Nanobody mutants against an ArsR family regulator

The target was an ArsR family transcriptional regulator from Myxococcota.

Target sequence: MVKSSSVATARKGTAAPRTTTKATKAAPTGEKPTCRHDDAPARRGSVGTLALARAAALFRACGDPERLRLLERLSQGEFCVSELAAESGEGLSTVSQRLRLLRTEGLVSRRREGKHIYYALSDQHVADLIQSALEHALEPRSHAHTGEEDE

Starting nanobody, numbered sequentially along the chain: QVQLQESGGGLVQPGGSLRLSCAASGFTFGLYWMSWVRQAPGEGREWVSDINGRDGWTLYADSVKGRFTIARDNVKNTLYLLMDSLKSDDTAVYYCARTYVGPEGKKRLVYHWGQGTQVTVSS

Predicted starting complex, target first:
């Protein structure tokens, strides 16, 4: 497969800069944590009810170690069901059922190439979600009292 | 905090070789694809090569196939690029990147960039 692949376009995680910033940051009032909600976009519903429901369903689909194992494996590349089953030692129907659930919730996609069907993570947001969760789970639990915060 | 620190760049004559290294810290190295990306003066960034976190699967841009080798050491948390048969067109800043690589290598998202190391190929 020898094509010039598309170059990774580093969009430095840009939430487009808030063009409405008055370049200066207000001097921090700094006195106490505050729940100030003094500006918001015109579409203030910031995150609508439908988006929350969809995100909740997605997290429920991720809420199983075996499905997480499958998602982590798919972050490493594309695989067909038989490859995933062979690597896990589980039956084809069991892996197929997990993939179906994950696909229904938009976490994986499938692509046909010839007579083979390959599964992959749906997009980079899913990959980021899974990898962030695993990173967090691997962190040492204790920040208290140890000076880990090195001030 | 994620840190990616490249080294090994320098000035080399055409036909020469260099080995770039990238020391990674602040994340679980083996969970991620890692990539090399380069930027020639006045140009956008150009993808060079990827390697996945677990299997050693690699992808190469056509312009470097057969000349460059990407490798990783998940014990030392280090990414490498071995560059042979260097040409003047390889002159660029080379960046180590923690990435996601999509199906067939068609989409890449860079989560973090290194600082870059300059490679100059000139007679």

The structures and binding effects that follow may be plausible, but all were computed and none was measured.

1. With Y111S in place, the binder was predicted to bind far better than the starting design. Y111, in CDR3, had rested against target D128, whereas the serine made no lasting contact and the binder shifted. Removing the bulky ring may have let the rest of the interface settle more comfortably. This mutant became the parent, the design on which further replacements were made.

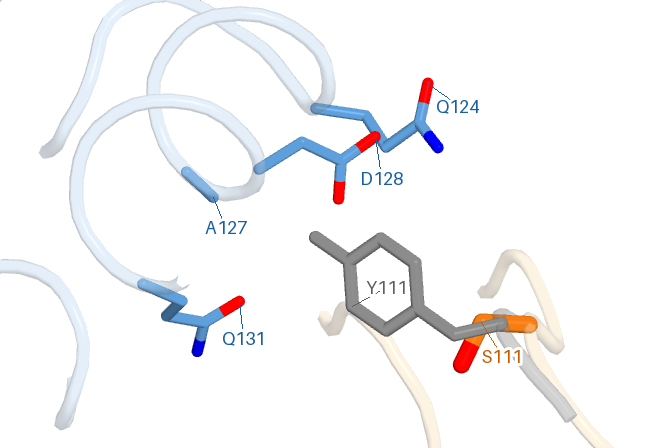
Y111S near target Q124, A127, D128 and Q131, with the old side chain in gray, the new one in orange and target residues in blue. Throughout, dashed lines are the polar contacts of just the one model drawn; the text goes by what most predictions agree on, which may be fewer bonds.

2. The mutant carrying R54H and D55Y fell far short of the parent in predicted binding. In the parent's CDR2, R54 formed a salt bridge with target E72 and a backbone hydrogen bond with Q76, while D55 paired with target R73. The mutant could not be placed reliably on the target. Losing both complementary charges was a likely cause, though neither replacement could be blamed alone.

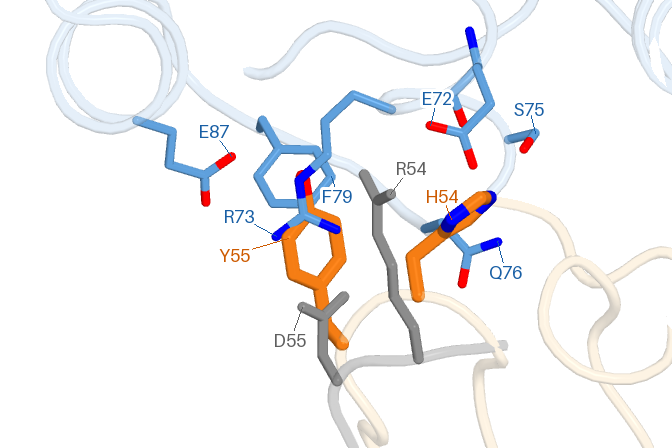
R54H and D55Y laid onto the parent's pose, near target E72, R73 and Q76.

3. Y32R left the binder with much weaker predicted binding. The CDR1 tyrosine had lain against target Q131 and E135 and hydrogen-bonded to E135. Arginine might seem a natural partner for that glutamate, but no dependable binding arrangement emerged, suggesting that a flexible, charged side chain could not stand in for the ring and its hydroxyl.

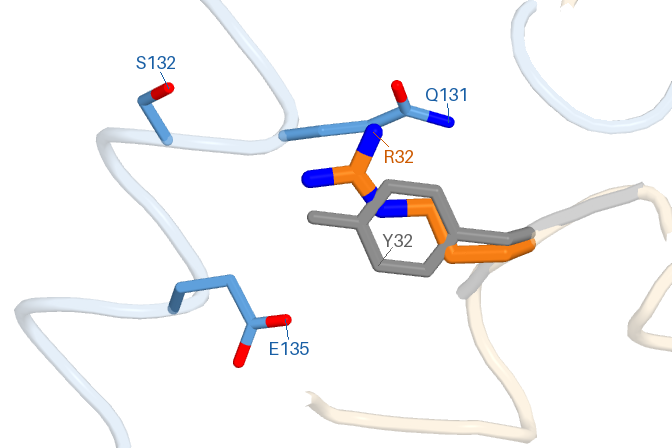
Y32R laid onto the parent's pose, beside target Q131, S132 and E135.

4. With G53Y in CDR2, computed binding was far worse. The glycine's backbone had hydrogen-bonded to target Q76, and the mutant had no well-defined position on the target. Where the main chain approached this closely, there was probably little room for an aromatic ring.

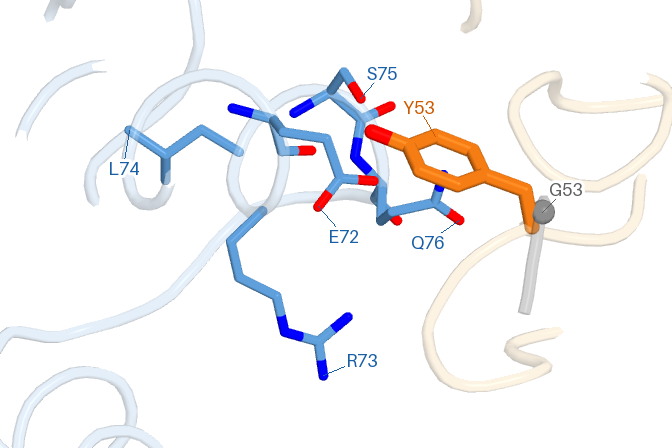
G53Y superimposed on the parent's pose, with target residues E72 through Q76.

5. The binder carrying F27N was predicted to underperform the parent by a wide margin. F27, in CDR1, had only grazed target E135, so direct contacts did not explain why the mutant lacked a reliable fit. The phenylalanine may instead have supported the shape of its own loop, a job poorly suited to a small polar residue.

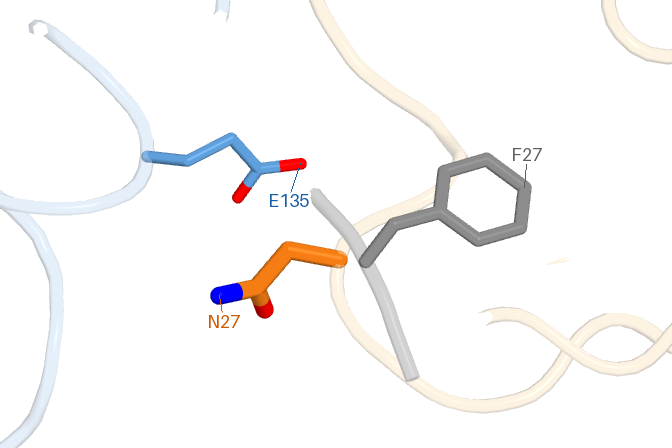
F27N laid onto the parent's pose, near target E135.

6. R54H and L109G together left predicted binding about as tight as the parent's. H54 lost the salt bridge to target E72, but kept the backbone hydrogen bond to Q76 and leaned against that residue. In CDR3, G109 only brushed target Q124, where the leucine had packed. The binder shifted, and its W57 picked up a contact with target K3. The result hinted that D55Y had been the greater problem in mutant 2, although L109G could have masked a cost of R54H. Neither replacement was kept.

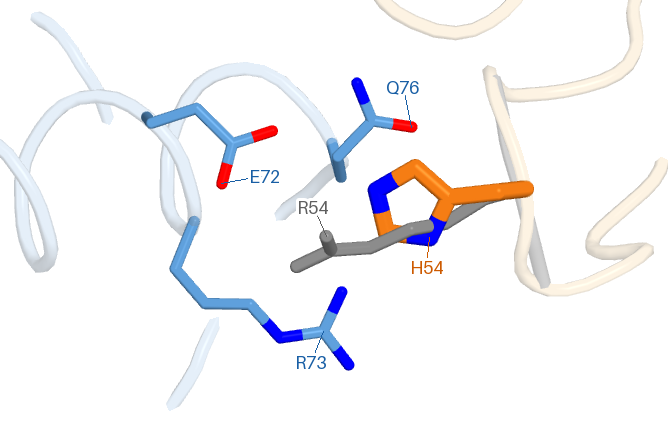
R54H near target E72, R73 and Q76, with the parent laid onto the mutant's pose.

7. With T28I and Y100L in place, the binder was expected to bind far worse. T28, in CDR1, had hydrogen-bonded to target E135 through both backbone and side chain and touched L138. Y100, in CDR3, had covered target D123, Q124 and A127. No convincing complex was found, and either the missing threonine hydroxyl or the loss of the broad ring could have been responsible.

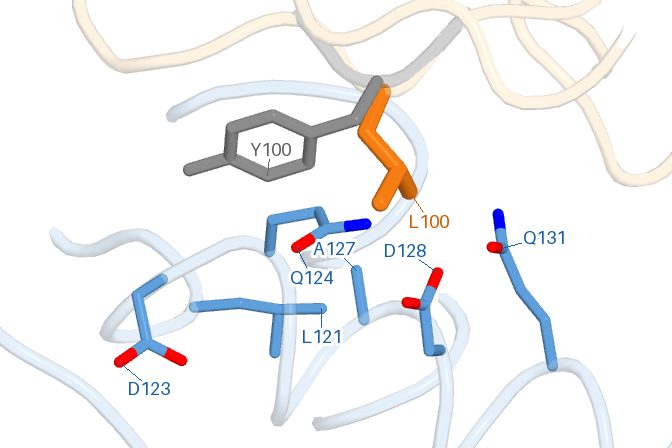
Y100L laid onto the parent's pose, with target residues including D123, Q124 and A127.

8. The mutant carrying L109S outperformed the parent in modelled binding. Leucine had simply rested against target Q124, whereas serine kept that contact and added a hydrogen bond as the binder shifted. A small hydroxyl-bearing side chain seemed a better partner for the glutamine's polar amide. L109S joined Y111S in the new parent.

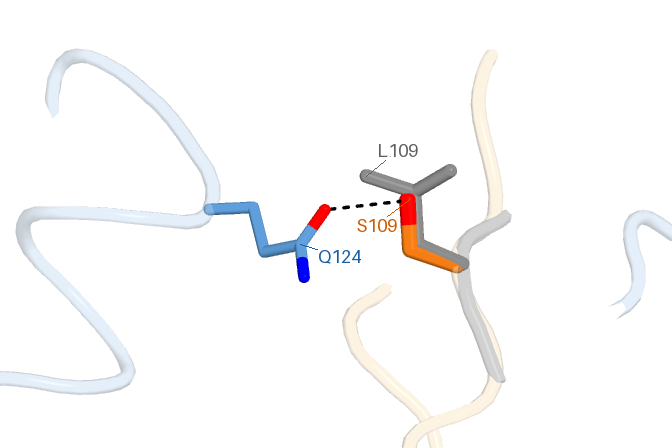
L109S beside target Q124, with the previous parent laid onto the mutant's pose.

9. G30Y and L59F together were predicted to tighten binding. In CDR1, Y30 kept the glycine's glancing contact with target Q76 and added another with L138. In CDR2, F59 gave up the leucine's faint contacts with target K3 and S5. The pose shifted, but these marginal contacts did not explain the gain or show which replacement mattered. Both were carried into the new parent.

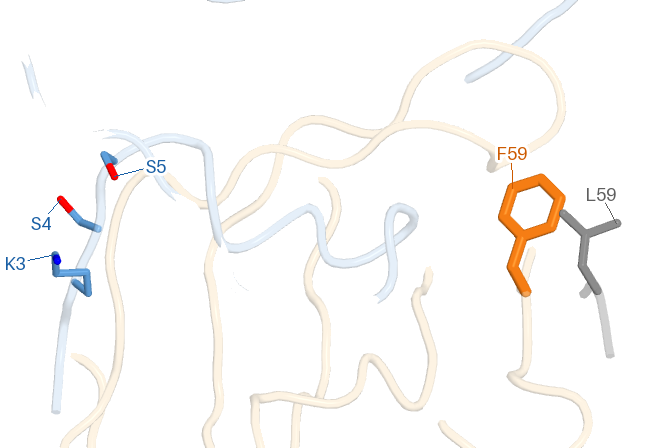
L59F near target K3, S4 and S5.

10. With W57R in place, predicted binding was far worse. The CDR2 tryptophan had packed against G77 and F79 in a target loop, and the mutant could not be positioned with any certainty. That patch probably favored a broad aromatic face over a flexible, charged side chain.

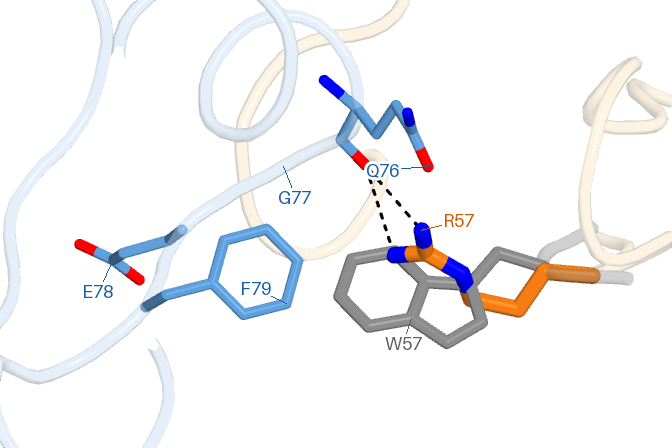
W57R beside target Q76, G77, E78 and F79.

11. The binder carrying G53Q underperformed the parent in computed binding. Q53 hydrogen-bonded to target S75 and packed against Q76, in place of the glycine's backbone bond to Q76. As the binder moved, its R54 gained a hydrogen bond to target Q76 but lost the salt bridge to E72. Binder L31 lost its contact with target E72 and its backbone bond to Q76, and binder E104 approached the like-charged target E113. As with G53Y, adding a side chain here seemed to disturb a close fit.

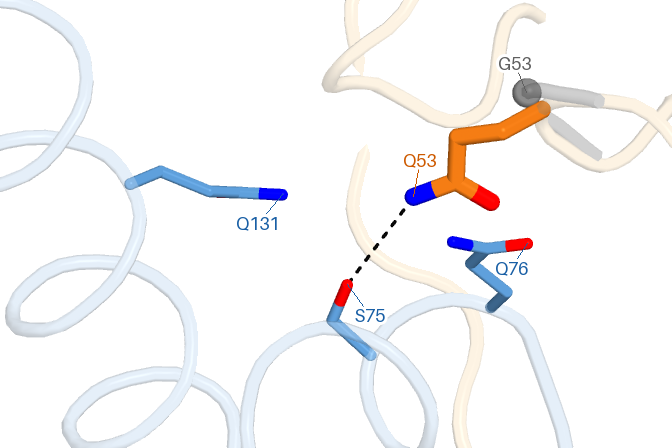
G53Q with target S75, Q76 and Q131.

12. T28I and Y100L, tried again on the current parent, left predicted binding much weaker. Binder T28 had still been bonded to target E135, and binder Y100 had still lain across target D123, Q124 and A127. Once more no reliable complex emerged, so the replacements kept since mutant 7 had not made this pair tolerable.

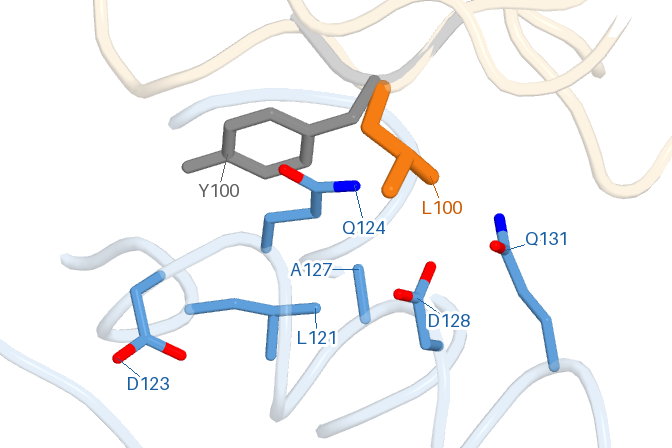
Y100L laid onto the current parent's pose, near target D123, Q124 and A127.

13. With Y30W in CDR1, the binder was predicted to bind worse. The tyrosine's light contacts with target Q76 and L138 gave way to a backbone hydrogen bond to Q76, and the pose shifted. The contacts did not account for the decline, though the larger ring may have been harder to accommodate.

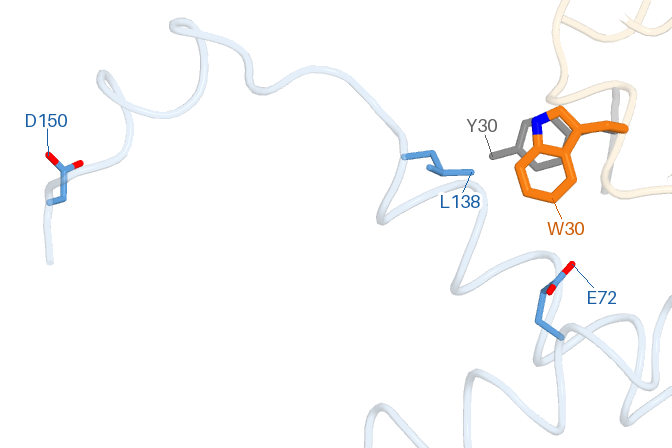
Y30W with target E72, L138 and D150.

14. The mutant carrying D55W and W57Y fell short of the parent in predicted binding. W55 traded the salt bridge with target R73 for packing against R73, Q76 and E87, while Y57 still reached target F79 but no longer G77. In the shifted pose, binder N52 pressed against target Q76, and binder E104 neared target E113. The added packing apparently did not repay the losses, though the two replacements could not be judged separately.

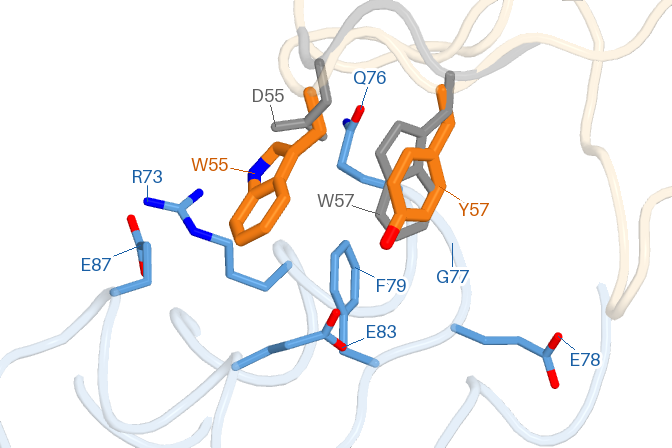
D55W and W57Y among target residues including R73, Q76, G77, F79 and E87.

15. D55E was predicted to leave the binder holding the target far less tightly. The longer CDR2 side chain kept the salt bridge to target R73 but came close to the negatively charged E87. The binder shifted, its W57 lost contact with target G77, and its E104 approached target E113. Preserving the charge was not enough, perhaps because the extra methylene brought repulsion and displaced the loop.

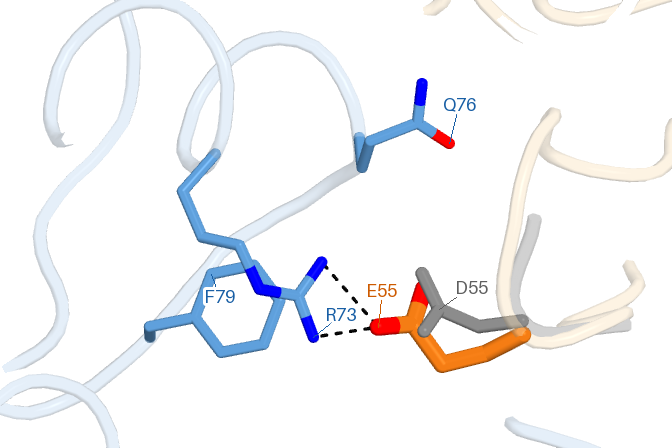
D55E beside target R73, Q76 and F79.

The best design overall was mutant 9, which combined G30Y, L59F, L109S and Y111S. It was predicted to bind far better than the starting nanobody, with a confidently modelled interface.

Final sequence: QVQLQESGGGLVQPGGSLRLSCAASGFTFYLYWMSWVRQAPGEGREWVSDINGRDGWTFYADSVKGRFTIARDNVKNTLYLLMDSLKSDDTAVYYCARTYVGPEGKKRSVSHWGQGTQVTVSS

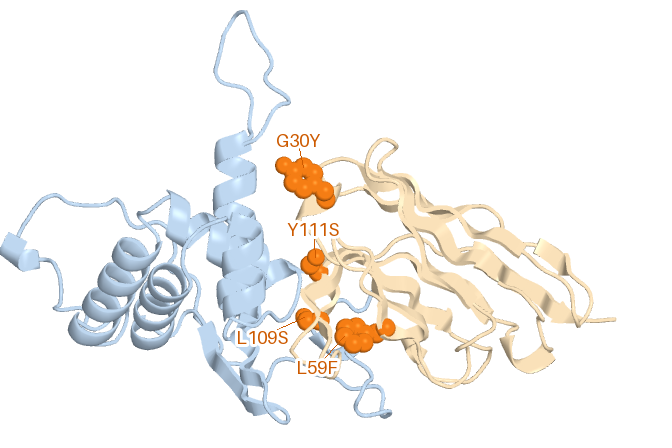
The final complex, with the target in pale blue, the binder in pale orange and side chains that differ from the start as orange spheres.

Against this target, the predictions favored a close, largely polar fit around target Q76, which hydrogen-bonded with binder L31, N52, G53 and R54, while binder W33 packed against it and bonded to the backbone of target S75. In CDR2, they favored glycine at 53, a short aspartate at 55 facing target R73, and tryptophan at 57 over target G77 and F79. The salt bridge from binder R54 to target E72 appeared more negotiable.

In CDR1, the preferred residues were phenylalanine at 27 and hydroxyl-bearing T28 and Y32 facing target E135. In CDR3, the best design had aromatic Y100 across target D123, Q124 and A127, acidic E104 paired with target R111, a serine at 109 bonding to target Q124, and a small residue at 111. The evidence for binder T28 and Y100 came only from paired replacements, as did the gain from Y30 and F59, and E104 was never varied.

The predictions argued against bulk at binder position 53, a longer acid at 55, tryptophan at 30, and arginine in place of the aromatics at 32 or 57. They also cautioned against judging a replacement by its own contacts, since a new hydrogen bond could accompany a worse design and a lost contact a much better one.